# Fitting a minibinder to GspL

The surface this binder covers on GspL, a type II secretion system protein from Gammaproteobacteria, is built mainly from β-strands and a neighbouring helix. The 76-residue minibinder pairs one of its own strands with a target strand and lays its helices over the surface alongside.

Target sequence: MSSILEIFFPLCAADPIHWQRRTPDVEHGIWSDVANEQLQQWLQTDAIRLYIPGEWISVWQVELPDVARKQIPTILPALLEEELNQDIDELHFAPLKIDQQLATVAVIHQQHMRNIAQWLQANGITRATVAPD

Starting binder: SSSSSSSLGFSFSPVKDDDDDGEDVAATIDFEKLKGLSEEEKENARKEFEKMFEKYPNSPAAILGALLLDWLITNQ

Structure prediction before any mutation:
Amino acid sequence: MSSILEIFFPLCAADPIHWQRRTPDVEHGIWSDVANEQLQQWLQTDAIRLYIPGEWISVWQVELPDVARKQIPTILPALLEEELNQDIDELHFAPLKIDQQLATVAVIHQQHMRNIAQWLQANGITRATVAPD
Amino acid sequence: SSSSSSSLGFSFSPVKDDDDDGEDVAATIDFEKLKGLSEEEKENARKEFEKMFEKYPNSPAAILGALLLDWLITNQ
């Protein structure tokens, strides 16, 4: 039975990534890009669980115009622009479901997604469980 | 076809240990299986996660998993 290595992405980008390993005793620390043989071994042997700040994600309901399904991702930024106090070019809009012209849309800053993906790639992680923190 | 197929590279499975009001899921993503998808395969994956999400529409883990999946498919 493999152990679980939990990785906590920080709310503020200036803060470090934290890790926690679930054992009878909880071990924890700050993630460092400097060579750390123990963490590298755990990355190879443990199940990986990623915790993402829930504050990064907002969920919206928006009425869709009569458009082709392939056009929906293109129009979502404009439909939500007035609701969002952020540059829409820097956001990712994920349609989660569409029910009778009502779309449920999750929104997150692109840089958060890029940071997560870069961390996963840098550490060779091919499979993980994800949850909001 | 079954939405629980591991060939899609993701799954939402109920977490039974915490017996919370049916809102707990585990959102597991296999990043290797999501790489190199054709446009048809991407569209099928989006439809499949929409079906799975409808089972857990208020689950924060399901929301995050679907968001990350959509981002990964979009940003091949």

Every structure and outcome here is computed, and none rests on a binding measurement. Each round makes substitutions in the template, meaning the best design so far.

## Round 1: L68M

With L68M, in the binder's third helix, the design is predicted to bind more tightly. Leucine rests against target Met113; methionine keeps that contact and also reaches target Val130. The longer nonpolar side chain probably fills the space between the target's helix and strand better. This design becomes the template.

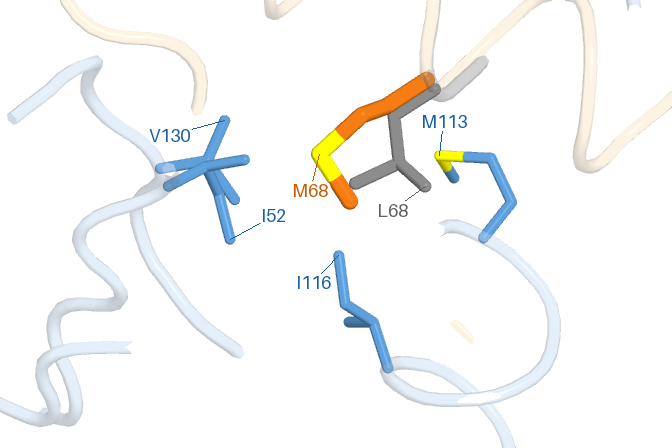
L68M, with the old side chain in gray, the new one in orange, and target Ile52, Met113, Ile116 and Val130 in blue. Throughout, dashed lines are the polar contacts of just the one model drawn; the discussion ignores those that don't recur across predictions.

## Round 2: I29W

I29W, in the binder's second strand, leaves predicted binding about the same. Both residues make a main-chain hydrogen bond with target Ala128 and lean on target Val130. The large indole finds no new partner, and the template keeps Ile29.

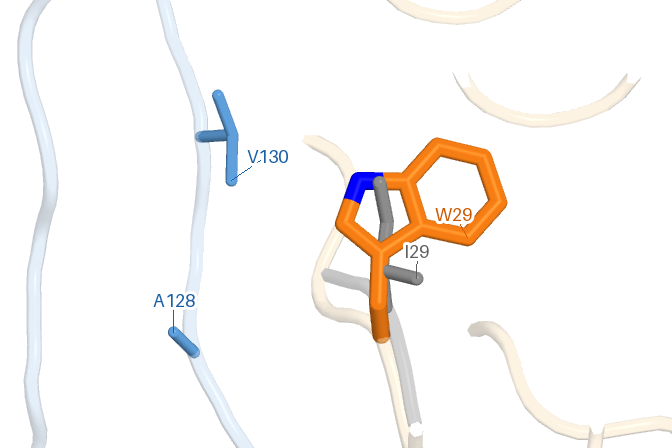
I29W beside target Ala128 and Val130.

## Round 3: W71L

W71L, in the third helix, is predicted to impair binding severely. Tryptophan spans target His92, Met113, Arg114 and Ala117, with a backbone hydrogen bond to His92. Leucine only touches His92 and Met113, and binder Leu64 and Thr74 lose contacts too. The broad ring appears to bridge the target's strand and helix in a way leucine cannot. Trp71 stays.

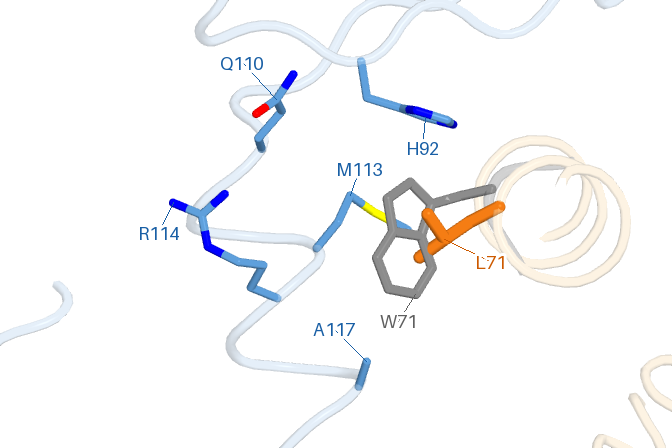
W71L among target His92, Gln110, Met113, Arg114 and Ala117.

## Round 4: A27S and E32Q

Combining A27S in the second strand with E32Q in the first helix makes little difference to predicted binding. Serine keeps alanine's main-chain hydrogen bond with target Val130, a bond that needs no particular side chain. Glutamine lies against target Thr126 as glutamate does. Neither is carried forward.

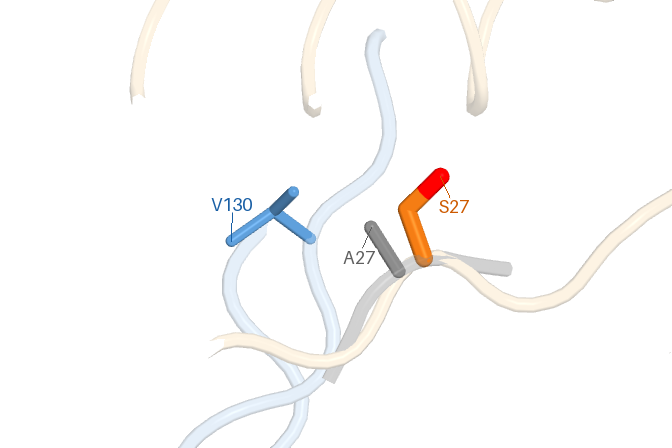
A27S next to target Val130.

## Round 5: E54Y and L64Y

The design carrying E54Y in the second helix and L64Y in the third is predicted to bind more weakly. Tyr54 keeps the contact with target Lys97 and adds hydrogen bonds to target Asp99 and the Ile98 backbone. Leu64 nestles among target Ile52, Ile57, Val130, Ala131 and Pro132, whereas Tyr64 loses Val130, as does binder Ile29. A bulky, polar-tipped ring may fit this pocket poorly, though the two substitutions are not tested apart. Both are dropped.

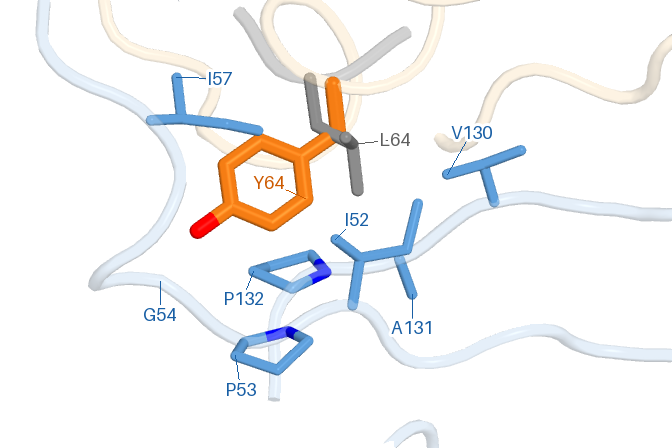
L64Y with target Ile52, Ile57, Val130, Ala131 and Pro132.

## Round 6: M68Q

M68Q gives a design predicted to bind much more weakly. Glutamine still meets target Met113 but gives up Val130. Since it is close to methionine in length, the likely problem is polarity: an amide is costly to bury without hydrogen-bond partners. The template retains Met68.

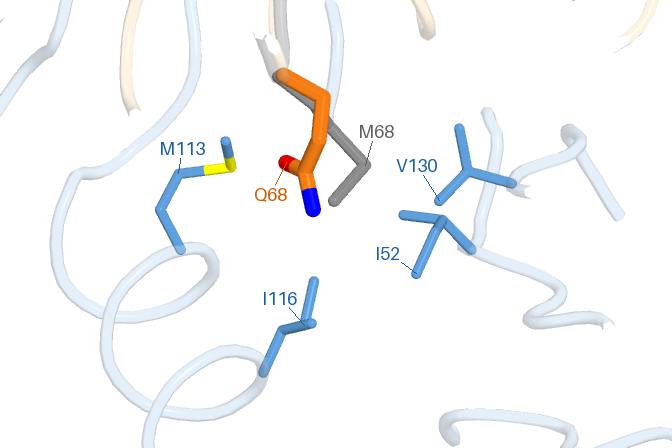
M68Q amid target Ile52, Met113, Ile116 and Val130.

## Round 7: A27Q and F31V

Together, A27Q in the strand and F31V in the first helix are predicted to impair binding. Both positions keep their main-chain hydrogen bonds, to target Val130 and Thr126 respectively. However, phenylalanine covers target Leu120, Thr126, Arg127 and Ala128, while valine reaches only Thr126, and binder Ile29 also parts from Val130. Losing the ring is a plausible cause, but Gln27 may contribute. The template stands.

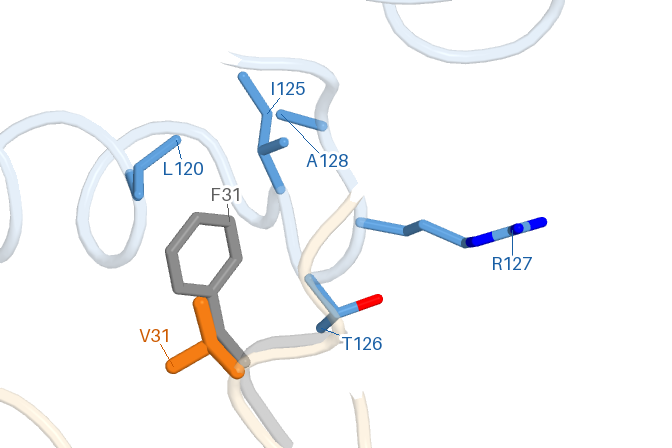
F31V with target Leu120, Ile125, Thr126, Arg127 and Ala128.

## Round 8: M68F

Predicted binding is essentially unchanged by M68F. Phenylalanine preserves the contacts with target Met113 and Val130 and adds Ile116. The site seems to accept either large nonpolar side chain, without rewarding the extra contact, so Met68 remains.

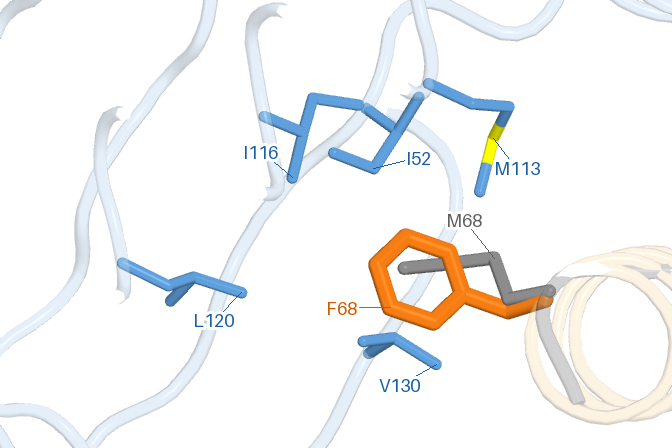
M68F among target Ile52, Met113, Ile116, Leu120 and Val130.

## Round 9: M68L and D70F

With M68L and D70F, both in the third helix, the binder is predicted to bind more weakly. Asp70 hydrogen-bonds to target His92 and touches Ala94; phenylalanine gives up that bond and lies over Ala94 and Pro95. Undoing the substitution from round 1 could account for the decline, although this time leucine reaches both target Met113 and Val130, so the contacts do not settle the cause. Neither change is kept.

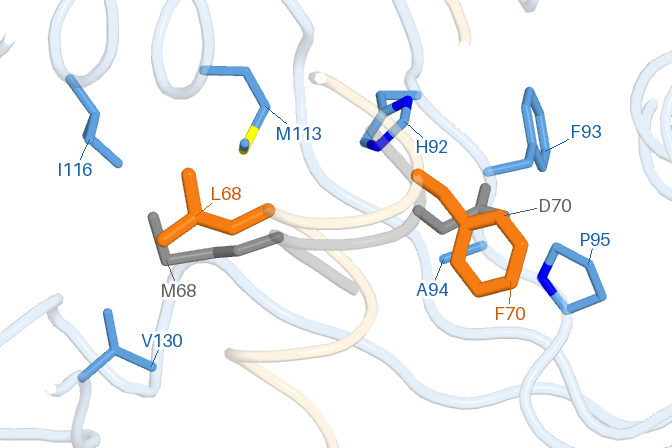
D70F and M68L with target His92, Ala94, Pro95, Met113 and Val130.

## Round 10: N75T

N75T, near the end of the third helix, has no clear effect on predicted binding. Asparagine only grazes target His92 and Gln110, and threonine makes no lasting contact, so there is probably little to lose. The template is unchanged.

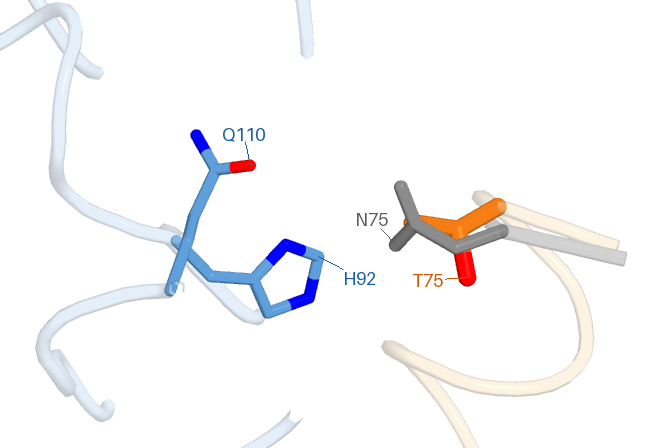
N75T near target His92 and Gln110.

## Round 11: D70R

Reversing a charge with D70R leaves predicted binding roughly where it is. Arginine lacks aspartate's hydrogen bond to target His92 but stretches along His92, Ala94 and Pro95, while binder Leu67 gains a backbone hydrogen bond to His92. The aspartate's bond therefore looks replaceable, but with nothing gained, the template keeps Asp70.

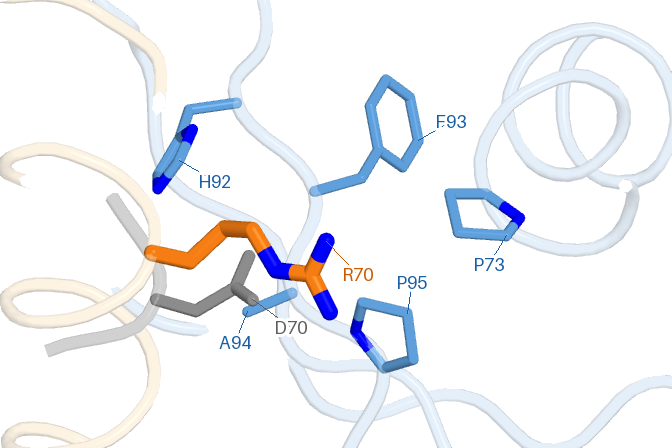
D70R with target Pro73, His92, Ala94 and Pro95.

## Round 12: A61N and D70T

The third-helix pair A61N and D70T is predicted to bind about as well as the template. Alanine only brushes target Pro132, whereas asparagine settles against Ala131. Threonine touches target His92 and Ala94 without aspartate's hydrogen bond. These exchanges may be minor or may cancel, and neither is adopted.

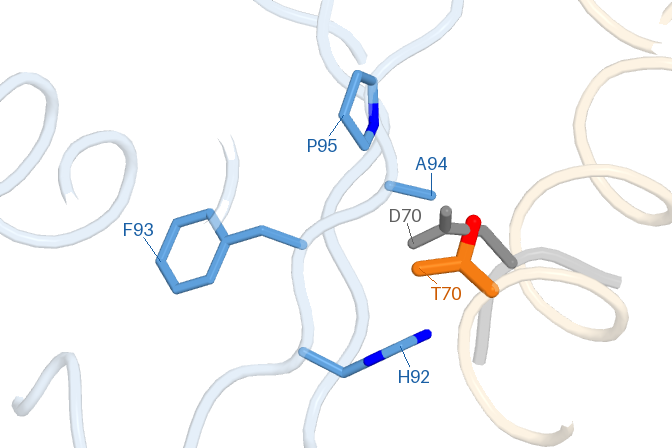
D70T beside target His92, Phe93, Ala94 and Pro95.

## Round 13: A27R and F53L

A27R in the strand, with F53L in the second helix, is predicted to impair binding. Arginine keeps the main-chain bond to target Val130 and adds nothing. In the template, Phe53 lies across target Leu96, Lys97 and Thr104, of which leucine retains only Leu96. Either the smaller footprint or the long, charged side chain on the strand could be responsible. Both are set aside.

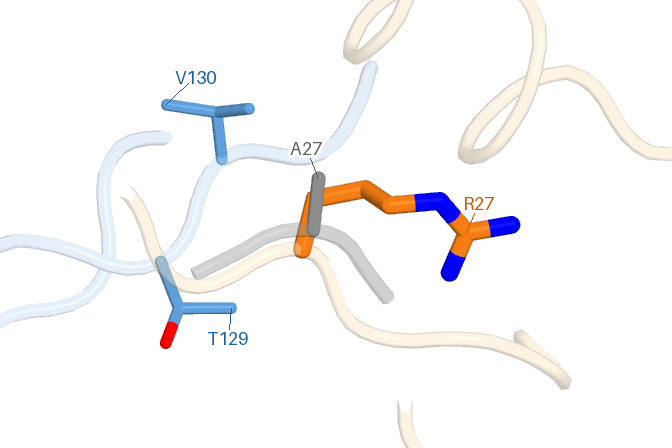
A27R alongside target Thr129 and Val130.

## Round 14: A27R and D70E

When A27R is paired with D70E, the design is predicted to bind more weakly. The strand's bond to target Val130 persists, and glutamate touches target His92, Ala94 and Pro95 without the hydrogen bond to His92. Binder Trp71 also slips off target Ala117. Because Arg27 features in two weakened designs and position 70 tolerates other residues, suspicion falls on the arginine, though it is never tested alone and its contacts offer no explanation. The template stays as it is.

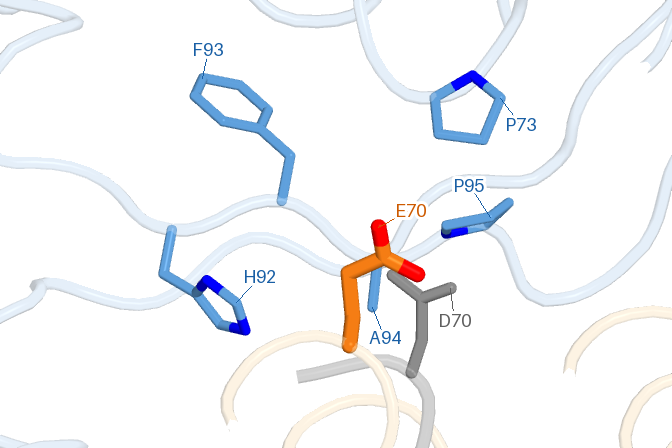
D70E with target Pro73, His92, Ala94 and Pro95.

## Round 15: E32K

E32K, in the first helix, is predicted to be about neutral for binding. Glutamate rests on target Thr126, while lysine only skims it. Together with round 4, this suggests that charge at binder position 32 matters little. Glu32 is retained.

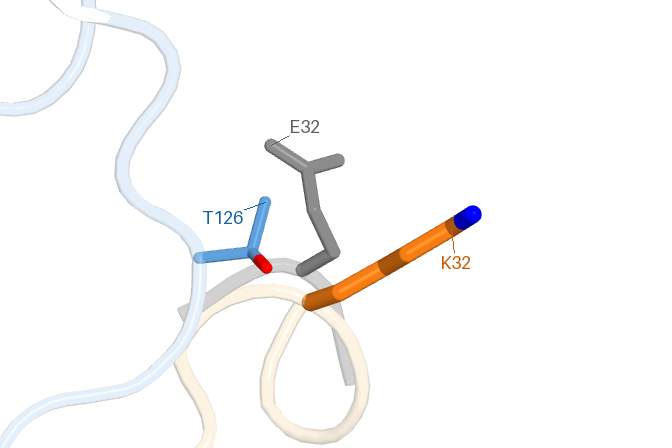
E32K next to target Thr126.

## Round 16: F53K

No appreciable change in predicted binding follows from F53K. Lysine stays against target Leu96 and trades the ring's contacts with Lys97 and Thr104 for a hydrogen bond to the target's Pro95 backbone. An aromatic ring thus seems dispensable here, although the template keeps Phe53.

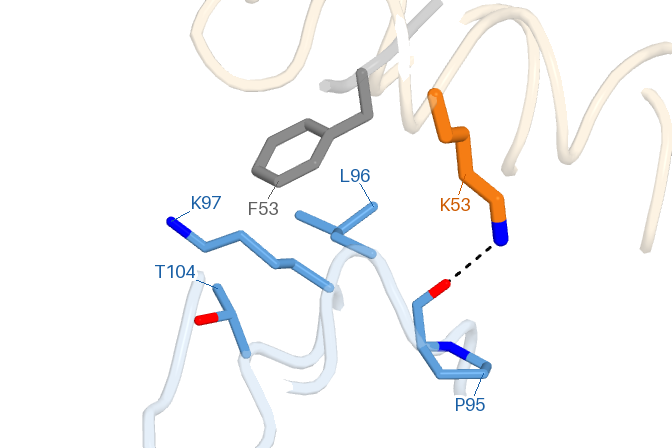
F53K with target Pro95, Leu96, Lys97 and Thr104.

## Round 17: A26D and F53M

A26D in the second strand and F53M in the second helix are together predicted to improve binding. Alanine makes only glancing contact with target Thr129 and Val130, whereas aspartate sits against Thr129 and forms a salt bridge with target Arg49. Methionine keeps only Leu96 of phenylalanine's target partners. The new charge pair is an attractive explanation, but neither substitution is tested alone, so the credit belongs to the pair. Both enter the template.

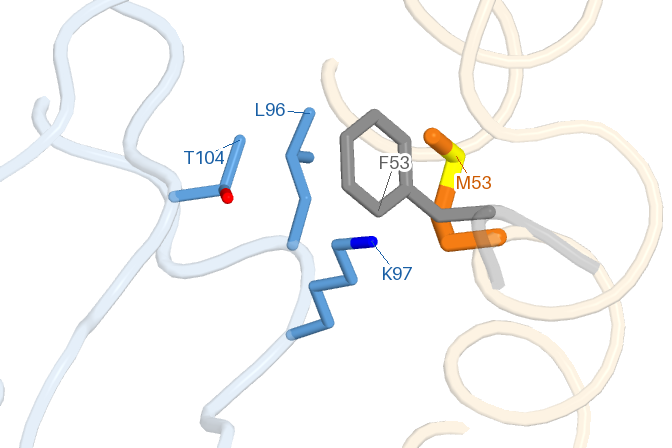
F53M beside target Leu96, Lys97 and Thr104.

## Round 18: D21N and A66V

With D21N in a loop and A66V in the third helix, predicted binding stays level with the new template. Binder position 21 has no stable target contact as either residue. Valine firms up alanine's faint contact with target Leu96, but binder Pro60 and Ala61 lose their target contacts, perhaps offsetting it. Neither substitution is taken up.

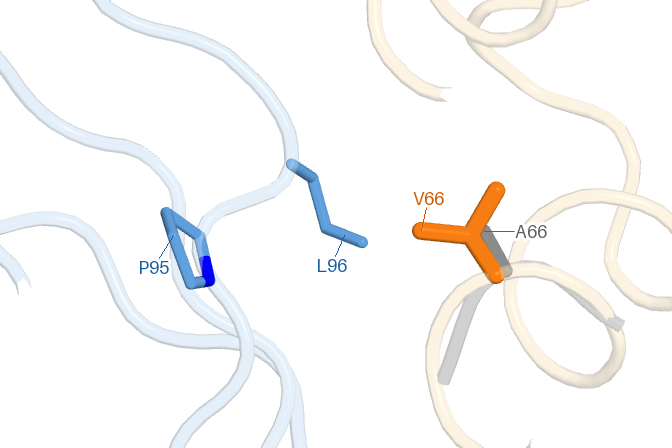
A66V near target Pro95 and Leu96.

## Round 19: A27V and D70T

A27V with D70T is predicted to leave binding much the same. Valine maintains the main-chain bond to target Val130. Threonine again touches target His92 and Ala94 without aspartate's hydrogen bond, and binder Leu67 gains a backbone bond to His92 that may compensate. The template is kept.

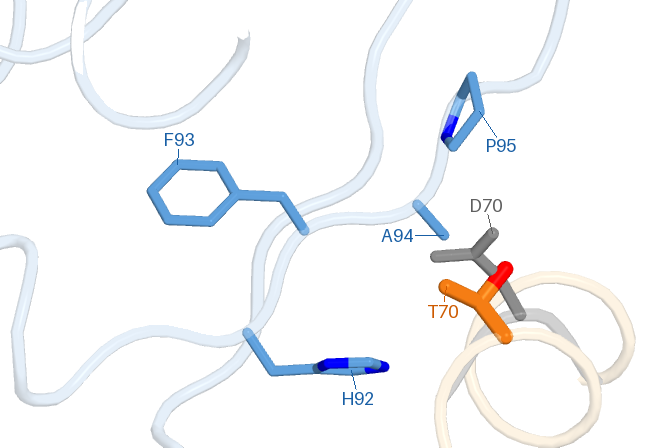
D70T against target His92, Phe93, Ala94 and Pro95.

## The final design

The best design overall comes from round 17 and carries A26D, F53M and L68M. It is predicted to bind more tightly than the starting binder, and its interface is modelled with confidence.

Final binder: SSSSSSSLGFSFSPVKDDDDDGEDVDATIDFEKLKGLSEEEKENARKEFEKMMEKYPNSPAAILGALMLDWLITNQ

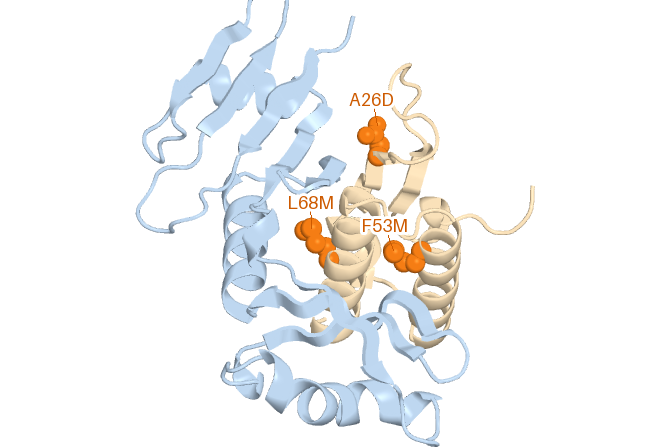
The whole final complex, with the target in pale blue, the binder in pale orange and the side chains that differ from the start as orange spheres.

## What GspL wants from a binder

The predictions favor a helix with a substantial nonpolar face, formed here by binder Leu64, Leu67, Met68 and Trp71. The clearest evidence is at position 71, where tryptophan far outperforms leucine, and at position 68, which suits methionine or phenylalanine between target Met113 and Val130. Leucine at 64 and phenylalanine at 31 also look worth keeping, although that evidence comes from paired substitutions.

Beside this helix, the main chain of binder residues 27, 29 and 31 pairs with target Val130, Ala128 and Thr126. Alanine, serine and valine all appear acceptable at 27. Aspartate at 26, facing target Arg49, is favored in combination with methionine at 53, against target Leu96. Binder positions 29, 32, 53, 70 and 75 each accept a different side chain with little predicted effect.

The predictions argue most strongly against a polar residue such as glutamine at 68 and against shrinking Trp71 to leucine. More tentatively, they disfavor tyrosine at 64, valine at 31 and long polar side chains at 27. Extra contacts alone do not reliably improve predicted binding; what seems to count is how well each side chain's size and polarity match the patch it covers.